Side-chain swaps in a minibinder against an ATP-binding protein

An arginine stood out on the helical face of this target, an ATP-binding protein: it met the starting 67-residue minibinder through a salt bridge, a backbone hydrogen bond and contact with an aromatic ring.

Target sequence: MKPLTLELLVVPKAVPEVRRAVREHLGGPCPEVQLCVSELLANVINHLGEGTPVTVRLTRTDGGRTRLEVSDPDAYSWLIQRRPGPDDETGRGLLLLDAVALDWGVEQGPGGKTVWCECAL

Starting binder: MIYPYTFGGFEFEVEADKELTVEEFAELMKKKYDDEVKNFPKMMKFFADKDDWVEFMVNLYIVAQRQ

Folding the sequences together gives this model.
Amino acid sequence: MKPLTLELLVVPKAVPEVRRAVREHLGGPCPEVQLCVSELLANVINHLGEGTPVTVRLTRTDGGRTRLEVSDPDAYSWLIQRRPGPDDETGRGLLLLDAVALDWGVEQGPGGKTVWCECAL
Amino acid sequence: MIYPYTFGGFEFEVEADKELTVEEFAELMKKKYDDEVKNFPKMMKFFADKDDWVEFMVNLYIVAQRQ
């Protein structure tokens, strides 16, 4: 599989378009990747708002896994973790990744953050 | 069995009956689509149409079966 990179301003209607582009790129059934891409994009909309610039990247790892990355310009939301009480962002935005992905994580850089997951596909 | 799921900040449950084929589950979801649009309009904005939402639900069902 060749790498795929998509750059977009994320809105709800873009999510099915990205799902279609990912499925076409993978060339077959990809249930886990489809669920993960939907969750990651919805997470950006819910935390940062519609119109947030994102980069979606799809690659094949050396171990034969599909790696999905969604990058946004927000470097700070990851640093607000483990807060007690009604944290709107904690414990609900990424629970689907725990159920679906083989592994996932967050990496920060100077221009924002990347949330990534790996699926067996 | 009932499996709790979240998507886009919405919490819902998927009842996975071991007797349903993927095709039978898809047909059940087609019948539920109008109620989901009525009950969860913000969530349903993430789906282009009935077929797109049904495919998402089928993907949830397939992954749940792999437990």

All structures and binding changes here were computed, and none was measured at the bench. Each mutant was built on the current lead, the best design up to that point. Swapped residues always belong to the binder, and the partners they touched to the target.

1. The first mutant changed phenylalanine 7 to leucine, phenylalanine 46 to asparagine and leucine 60 to glutamine. Phe7 had touched Ser38, Glu39 and Ala42; Phe46 had covered Pro12, Val15, Ala42 and Ile45; Leu60 had met Leu35. The prediction flagged a possible large affinity loss. No reliable pose emerged, perhaps because so much nonpolar surface was removed.

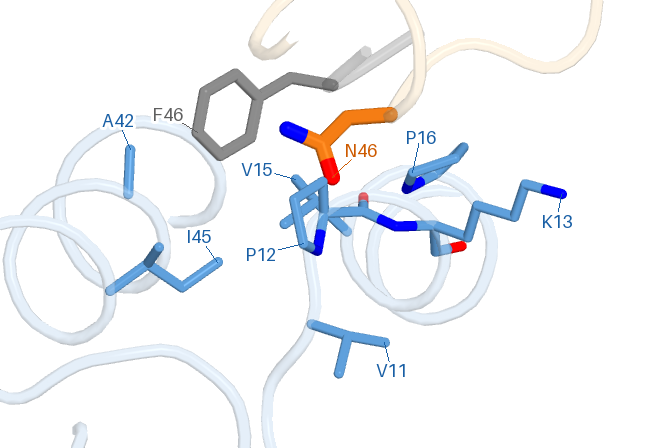
Phenylalanine 46 to asparagine on the earlier pose, with the old side chain gray, the new one orange, and target residues including Pro12, Val15 and Ile45 blue. The close-ups each come from a single predicted structure, whose polar contacts are dashed; the discussion ignores those that don't recur across predictions.

2. Threonine 6 to leucine and asparagine 59 to tyrosine altered a strand contact with Leu95 and helix contacts with Pro31 and Leu35. This binder was predicted to bind less well than the current lead. Leu6 added Gly93 and Tyr59 added Gln34, so the contacts did not explain the drop.

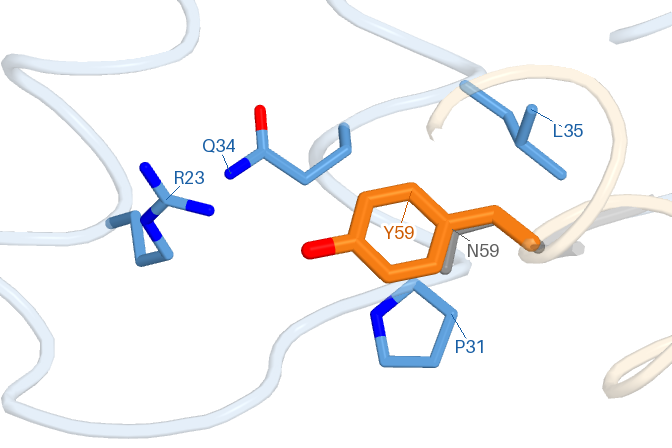
Asparagine 59 to tyrosine, beside target Pro31, Gln34 and Leu35.

3. Glycine 8 to glutamate came with aspartate 52 to lysine and glutamate 55 to lysine. Gly8 had made backbone hydrogen bonds to Glu39 and Asn46, while the acids had paired with Arg19 and Arg23, respectively. After these swaps, a large affinity loss was expected. The binder could not be placed reliably, plausibly because each new charge faced a like charge.

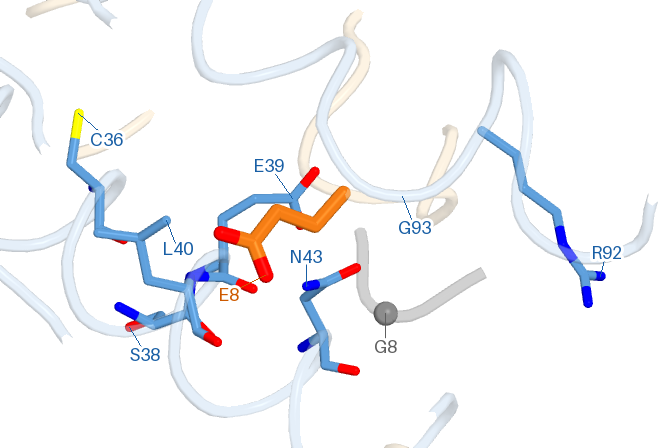
Glycine 8 to glutamate on the earlier pose, near target Glu39 and Asn43.

4. Glutamate 55 to aspartate shortened Arg23's partner, and phenylalanine 56 to leucine removed a ring from Leu35. In simulations, the mutant was predicted to bind less favorably than the current lead. The salt bridge survived and Leu56 touched Gln34 and Leu35, though the smaller side chains may have fitted less snugly.

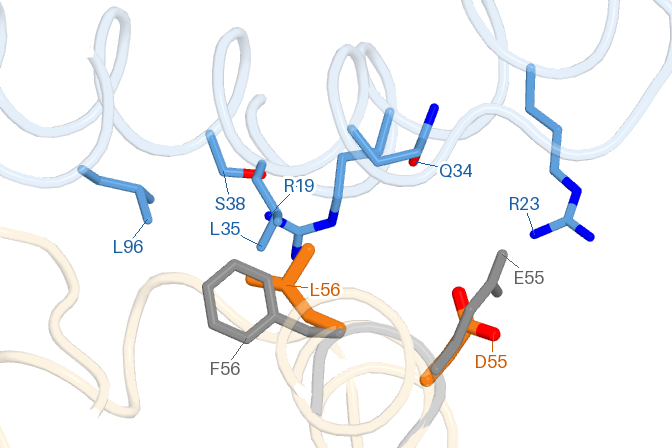
Phenylalanine 56 to leucine and glutamate 55 to aspartate, near target Arg23 and Leu35.

5. Phenylalanine 7 to alanine removed the ring lying over Ser38, Glu39 and Ala42, while leucine 60 to methionine changed a Leu35 contact. Modelling flagged a possible affinity loss. Met60 kept Leu35 but Ala7 only grazed Glu39, suggesting lost packing, although neither swap was tested alone.

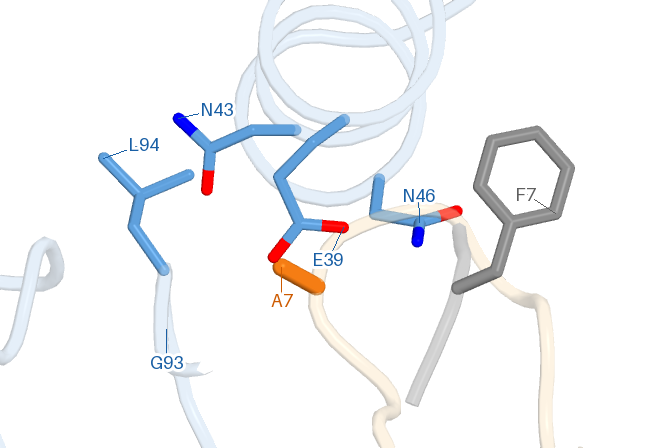
Phenylalanine 7 to alanine, with the old binder on the new pose, near target Glu39 and Asn46.

6. This mutant combined phenylalanine 47 to glutamate, asparagine 59 to tyrosine and arginine 66 to lysine. Phe47 had rested against Arg19, Asn59 against Pro31 and Leu35, and Arg66 had paired with Glu32. Its computed binding was far worse than the current lead's. There was no dependable pose to show why.

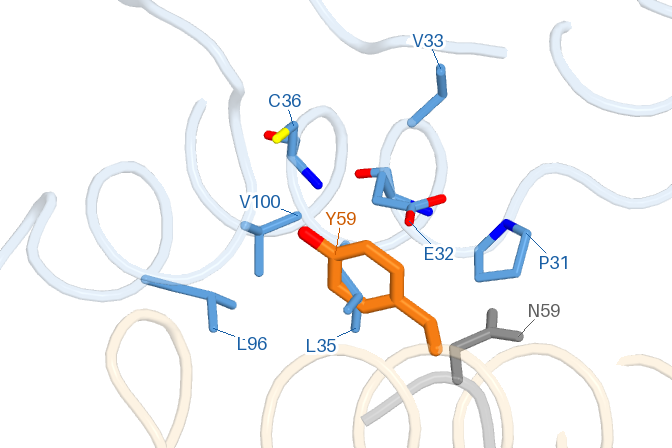
Asparagine 59 to tyrosine on the earlier pose, near target Pro31, Glu32 and Leu35.

7. Alanine 48 to glutamate changed a Pro16 contact, and asparagine 59 to leucine changed the neighbor of Pro31 and Leu35. Afterward, predicted affinity was about level with the current lead, which stayed. Leu59 added Gln34, possibly offsetting Glu48's looser contact with Pro16 and the loss of Arg19 contacts by binder Phe46 and Phe47.

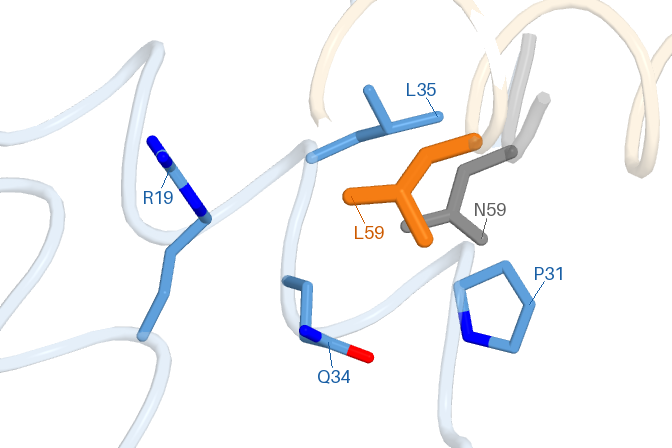
Asparagine 59 to leucine, beside target Pro31, Gln34 and Leu35.

8. Aspartate 52 to lysine reversed the charge facing Arg19, and valine 63 to threonine put a hydroxyl where valine had touched Glu32 and Leu35. The mutant's modelled binding was far less favorable. Its placement was uncertain; repulsion from Arg19 was a plausible cause, but the threonine may have contributed.

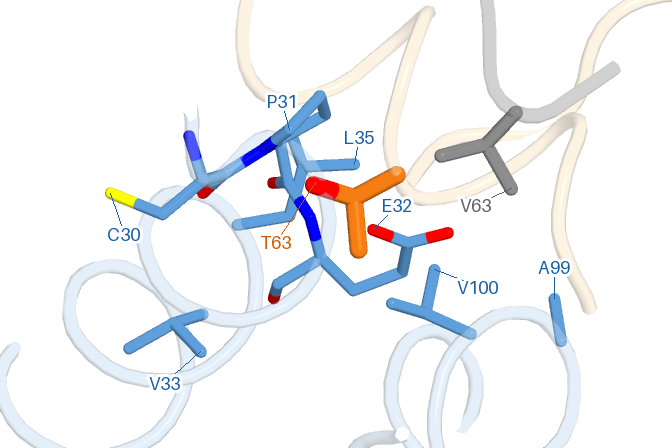
Valine 63 to threonine on the earlier pose, near target Glu32, Leu35 and Val100.

9. Lysine 42 to aspartate, at a position without steady target contact, accompanied phenylalanine 46 to tryptophan, on the patch of Pro12, Val15, Ala42 and Ile45. The prediction flagged a possible affinity gain, making this the current lead. Trp46 kept the same partners. Binder Asn59 gained a hydrogen bond to Gln34 and Val63 reached Val100, while Gly8 lost its hydrogen bonds. The patch apparently accepted a larger ring, though either swap could have helped.

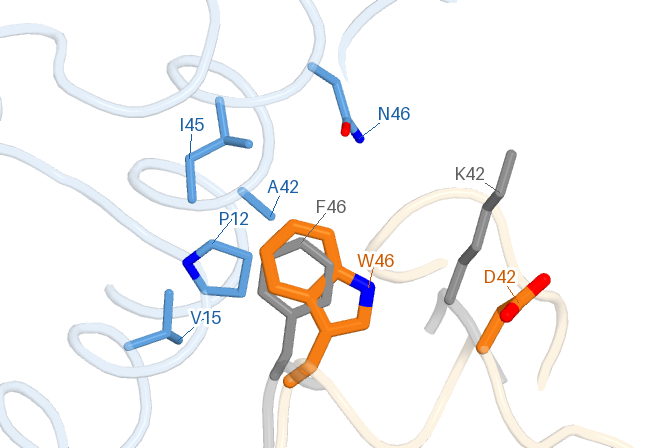
Phenylalanine 46 to tryptophan and lysine 42 to aspartate, with target Pro12, Val15 and Ile45.

10. Next came glycine 8 to alanine, tryptophan 46 to phenylalanine and alanine 64 to lysine. Gly8 had been brushing Glu39, Ala42 and Asn46, Trp46 had covered the Pro12 patch, and Ala64 had no steady partner. This binder was computed to bind more favorably and became the current lead, retaining Asp42. Ala8 restored the backbone bonds to Glu39 and Asn46, and binder Thr6 settled on Leu95 and Leu96 as Tyr5 lost contact. Alanine may have steadied the loop, but its effect was not isolated.

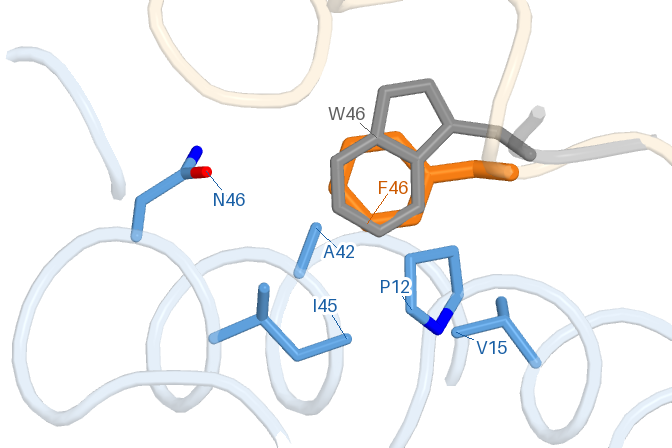
Tryptophan 46 to phenylalanine, beside target Pro12, Val15 and Ala42.

11. Lysine 30 to tyrosine, glutamate 36 to phenylalanine and glutamine 65 to leucine all changed helix positions without steady target contact. After these swaps, the binder showed a predicted affinity gain and became the current lead. The new residues had no steady partners either, so any benefit was presumably indirect, perhaps through the binder's fold.

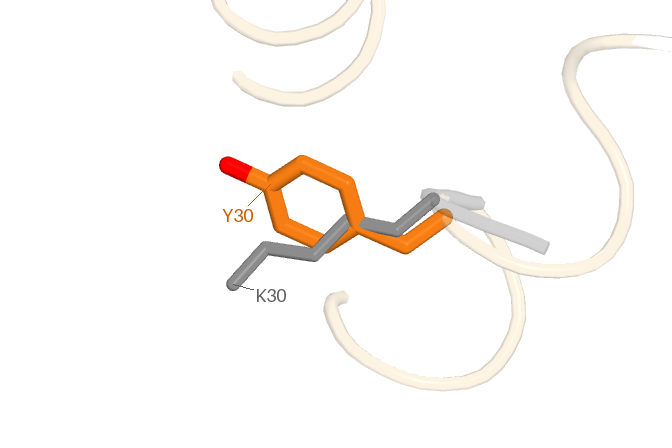
Lysine 30 to tyrosine, with no target residue close enough to draw.

12. This mutant took lysine 45 to leucine, phenylalanine 46 to isoleucine and isoleucine 62 to leucine. Lys45 had touched Pro12, Phe46 had covered Pro12, Val15 and Ala42, and Ile62 had skimmed Pro31. Its modelled binding was less favorable than the current lead's. Ile46 missed Ala42, and binder Phe7 lost Ala42 and Leu96. A branched side chain perhaps could not span the patch as a ring did.

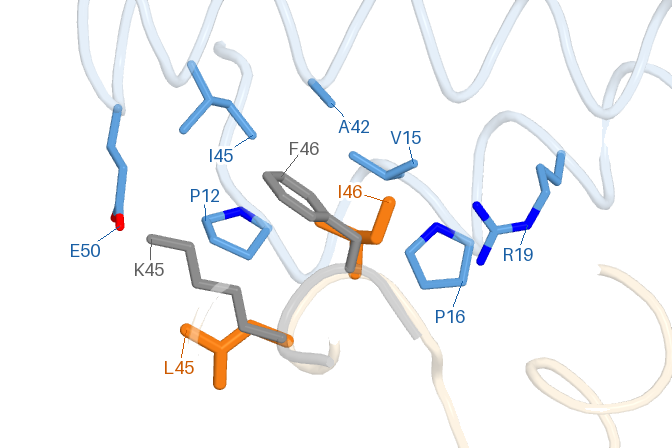
Phenylalanine 46 to isoleucine and lysine 45 to leucine, near target Pro12, Val15 and Ala42.

13. Phenylalanine 7 to asparagine joined lysine 45 to methionine and alanine 48 to phenylalanine. Phe7 had contacted Ser38, Glu39, Ala42 and Leu96, and the others Pro12 and Pro16, respectively. Modelling flagged a possible large affinity loss. Phe48 added Glu17 and Arg20, but Asn7 and neighboring binder Thr6 lost their contacts, suggesting that the ring had anchored this strand.

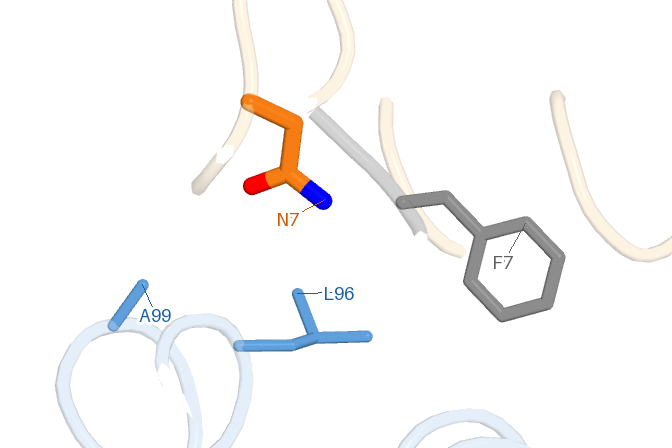
Phenylalanine 7 to asparagine, with the old binder on the new pose, near target Leu96 and Ala99.

14. Glutamate 11 to serine, asparagine 59 to aspartate and arginine 66 to lysine changed, in turn, a salt bridge to Arg92, contacts with Pro31 and Leu35, and a salt bridge to Glu32. Computed binding was comparable, and the current lead stayed. Asp59 and Lys66 kept those partners while Ser11 lost Arg92, so that bridge looked dispensable.

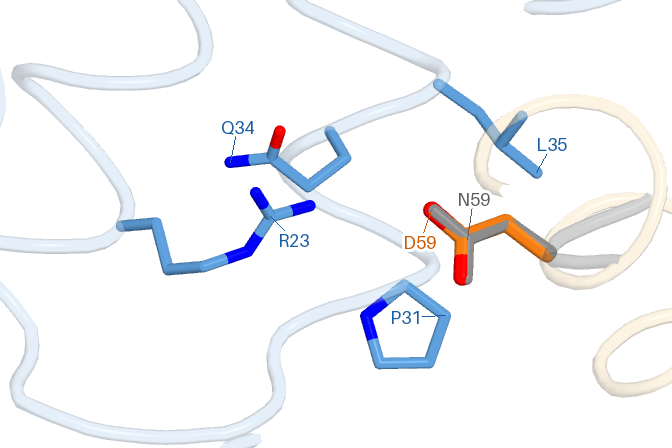
Asparagine 59 to aspartate, beside target Pro31 and Leu35.

15. Phenylalanine 47 to tryptophan came with phenylalanine 56 to leucine and asparagine 59 to glutamate. Phe47 had lain against Arg19, Phe56 against Leu35 and Ser38, and Asn59 against Pro31 and Leu35. After these swaps, a large drop in affinity was expected. Trp47 kept Arg19, but Leu56 traded Ser38 for Pro31 and Gln34, and Glu59 left Leu35, possibly reflecting a poorly seated helix.

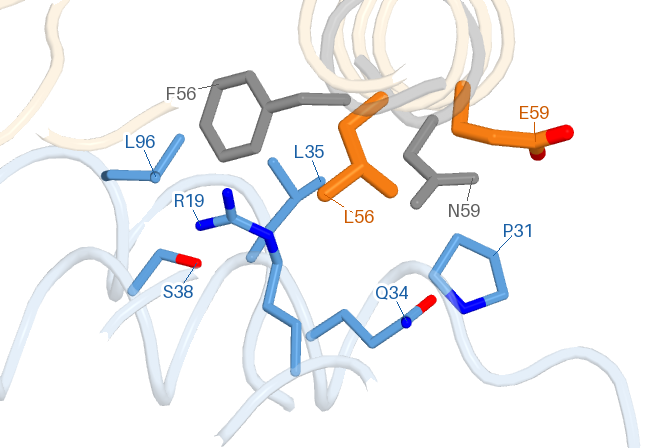
Phenylalanine 56 to leucine and asparagine 59 to glutamate, near target Pro31, Leu35 and Ser38.

16. The swaps here were threonine 6 to arginine, phenylalanine 47 to tyrosine and aspartate 52 to glutamine. Thr6 had touched Leu95 and Leu96, and the others Arg19. In simulations, the mutant was predicted to bind far less favorably. No trustworthy pose was found; neutralizing Arg19's partner and placing a charge by the leucines could both have hurt.

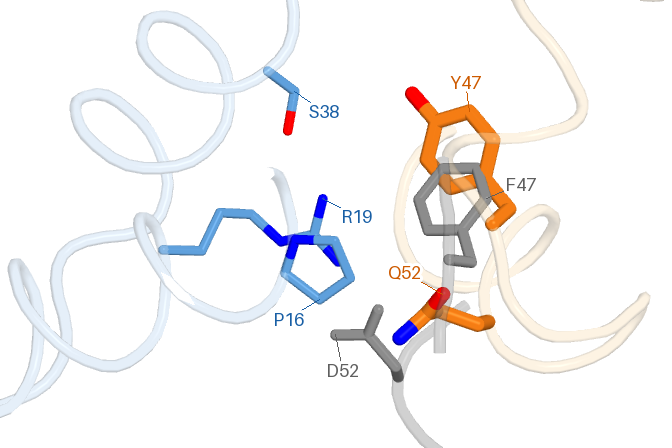
Phenylalanine 47 to tyrosine and aspartate 52 to glutamine on the earlier pose, near target Pro16 and Arg19.

17. Lysine 45 to isoleucine, phenylalanine 46 to arginine and phenylalanine 47 to lysine rewrote the stretch covering Pro12, Val15, Ala42 and Arg19. The prediction flagged a possible large affinity loss. The binder had no clear placement, probably because positive charges suited neither the nonpolar patch nor Arg19.

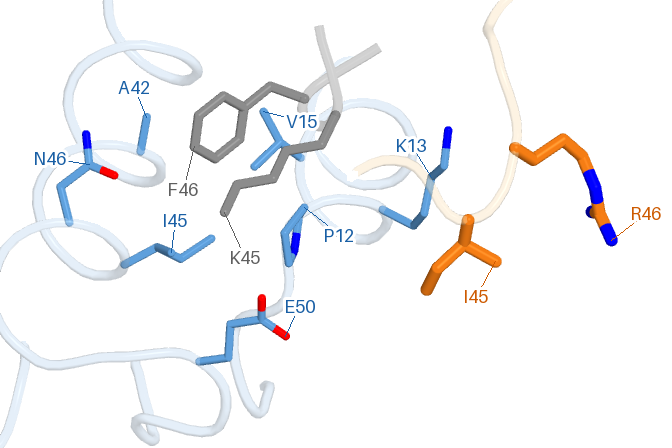
Phenylalanine 46 to arginine and lysine 45 to isoleucine on the earlier pose, near target Pro12, Val15 and Ala42.

18. Valine 22 to leucine and tryptophan 53 to phenylalanine changed helix residues lacking steady target partners. This binder was computed to bind about as well as the current lead and was not kept. Both positions stayed hydrophobic and off the target, which probably limited their effect.

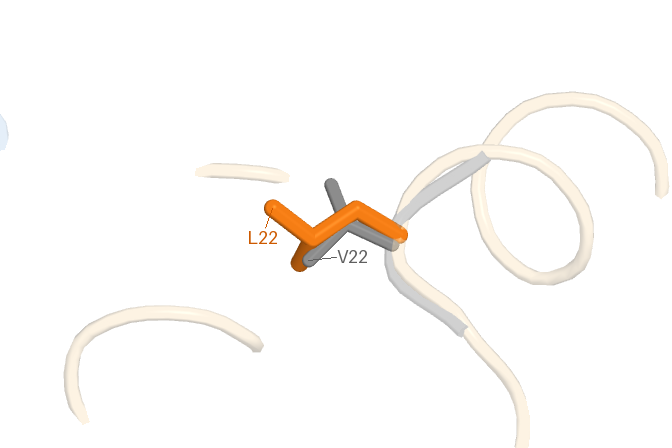
Valine 22 to leucine, with no target residue close enough to draw.

The best design was mutant 11, predicted to bind far better than the start. It carried glycine 8 to alanine, lysine 30 to tyrosine, glutamate 36 to phenylalanine, lysine 42 to aspartate, alanine 64 to lysine and glutamine 65 to leucine.

Final binder: MIYPYTFAGFEFEVEADKELTVEEFAELMYKKYDDFVKNFPDMMKFFADKDDWVEFMVNLYIVKLRQ

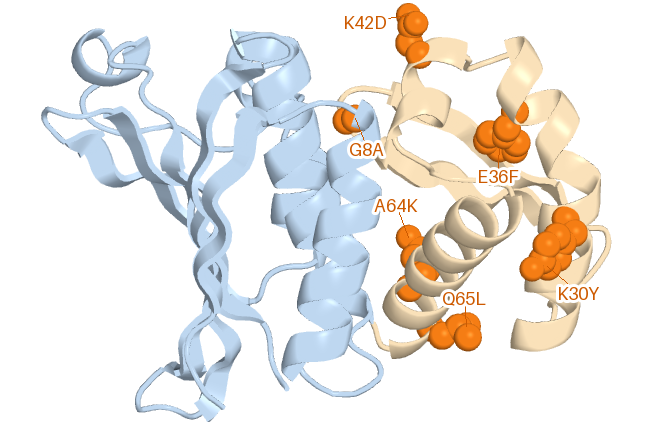
The final complex, with the target pale blue, the binder pale orange and side chains that differ from the start as orange spheres.

Because swaps always came in groups, what this target wants at each position remained an inference. The predictions favored aromatic anchors on the binder: Phe7 against target Ser38, Glu39, Ala42 and Leu96; phenylalanine or tryptophan at 46 over Pro12, Val15 and Ala42; Phe47 against Arg19; and Phe56 on Leu35 and Ser38. They also favored binder Asp52 and Glu55 opposite Arg19 and Arg23, nonpolar Leu60 and Val63 around Leu35, and a small residue at 8 making backbone hydrogen bonds to Glu39 and Asn46.

Binder position 66 accepted either arginine or lysine opposite Glu32, and position 59 tolerated leucine or aspartate, whereas tyrosine and glutamate there appeared only in poorer mutants. Positions outside the interface were worth varying. The predictions weighed most heavily against mutants that removed the acid at 52 or replaced the rings at 7, 46 or 47 with polar or charged side chains.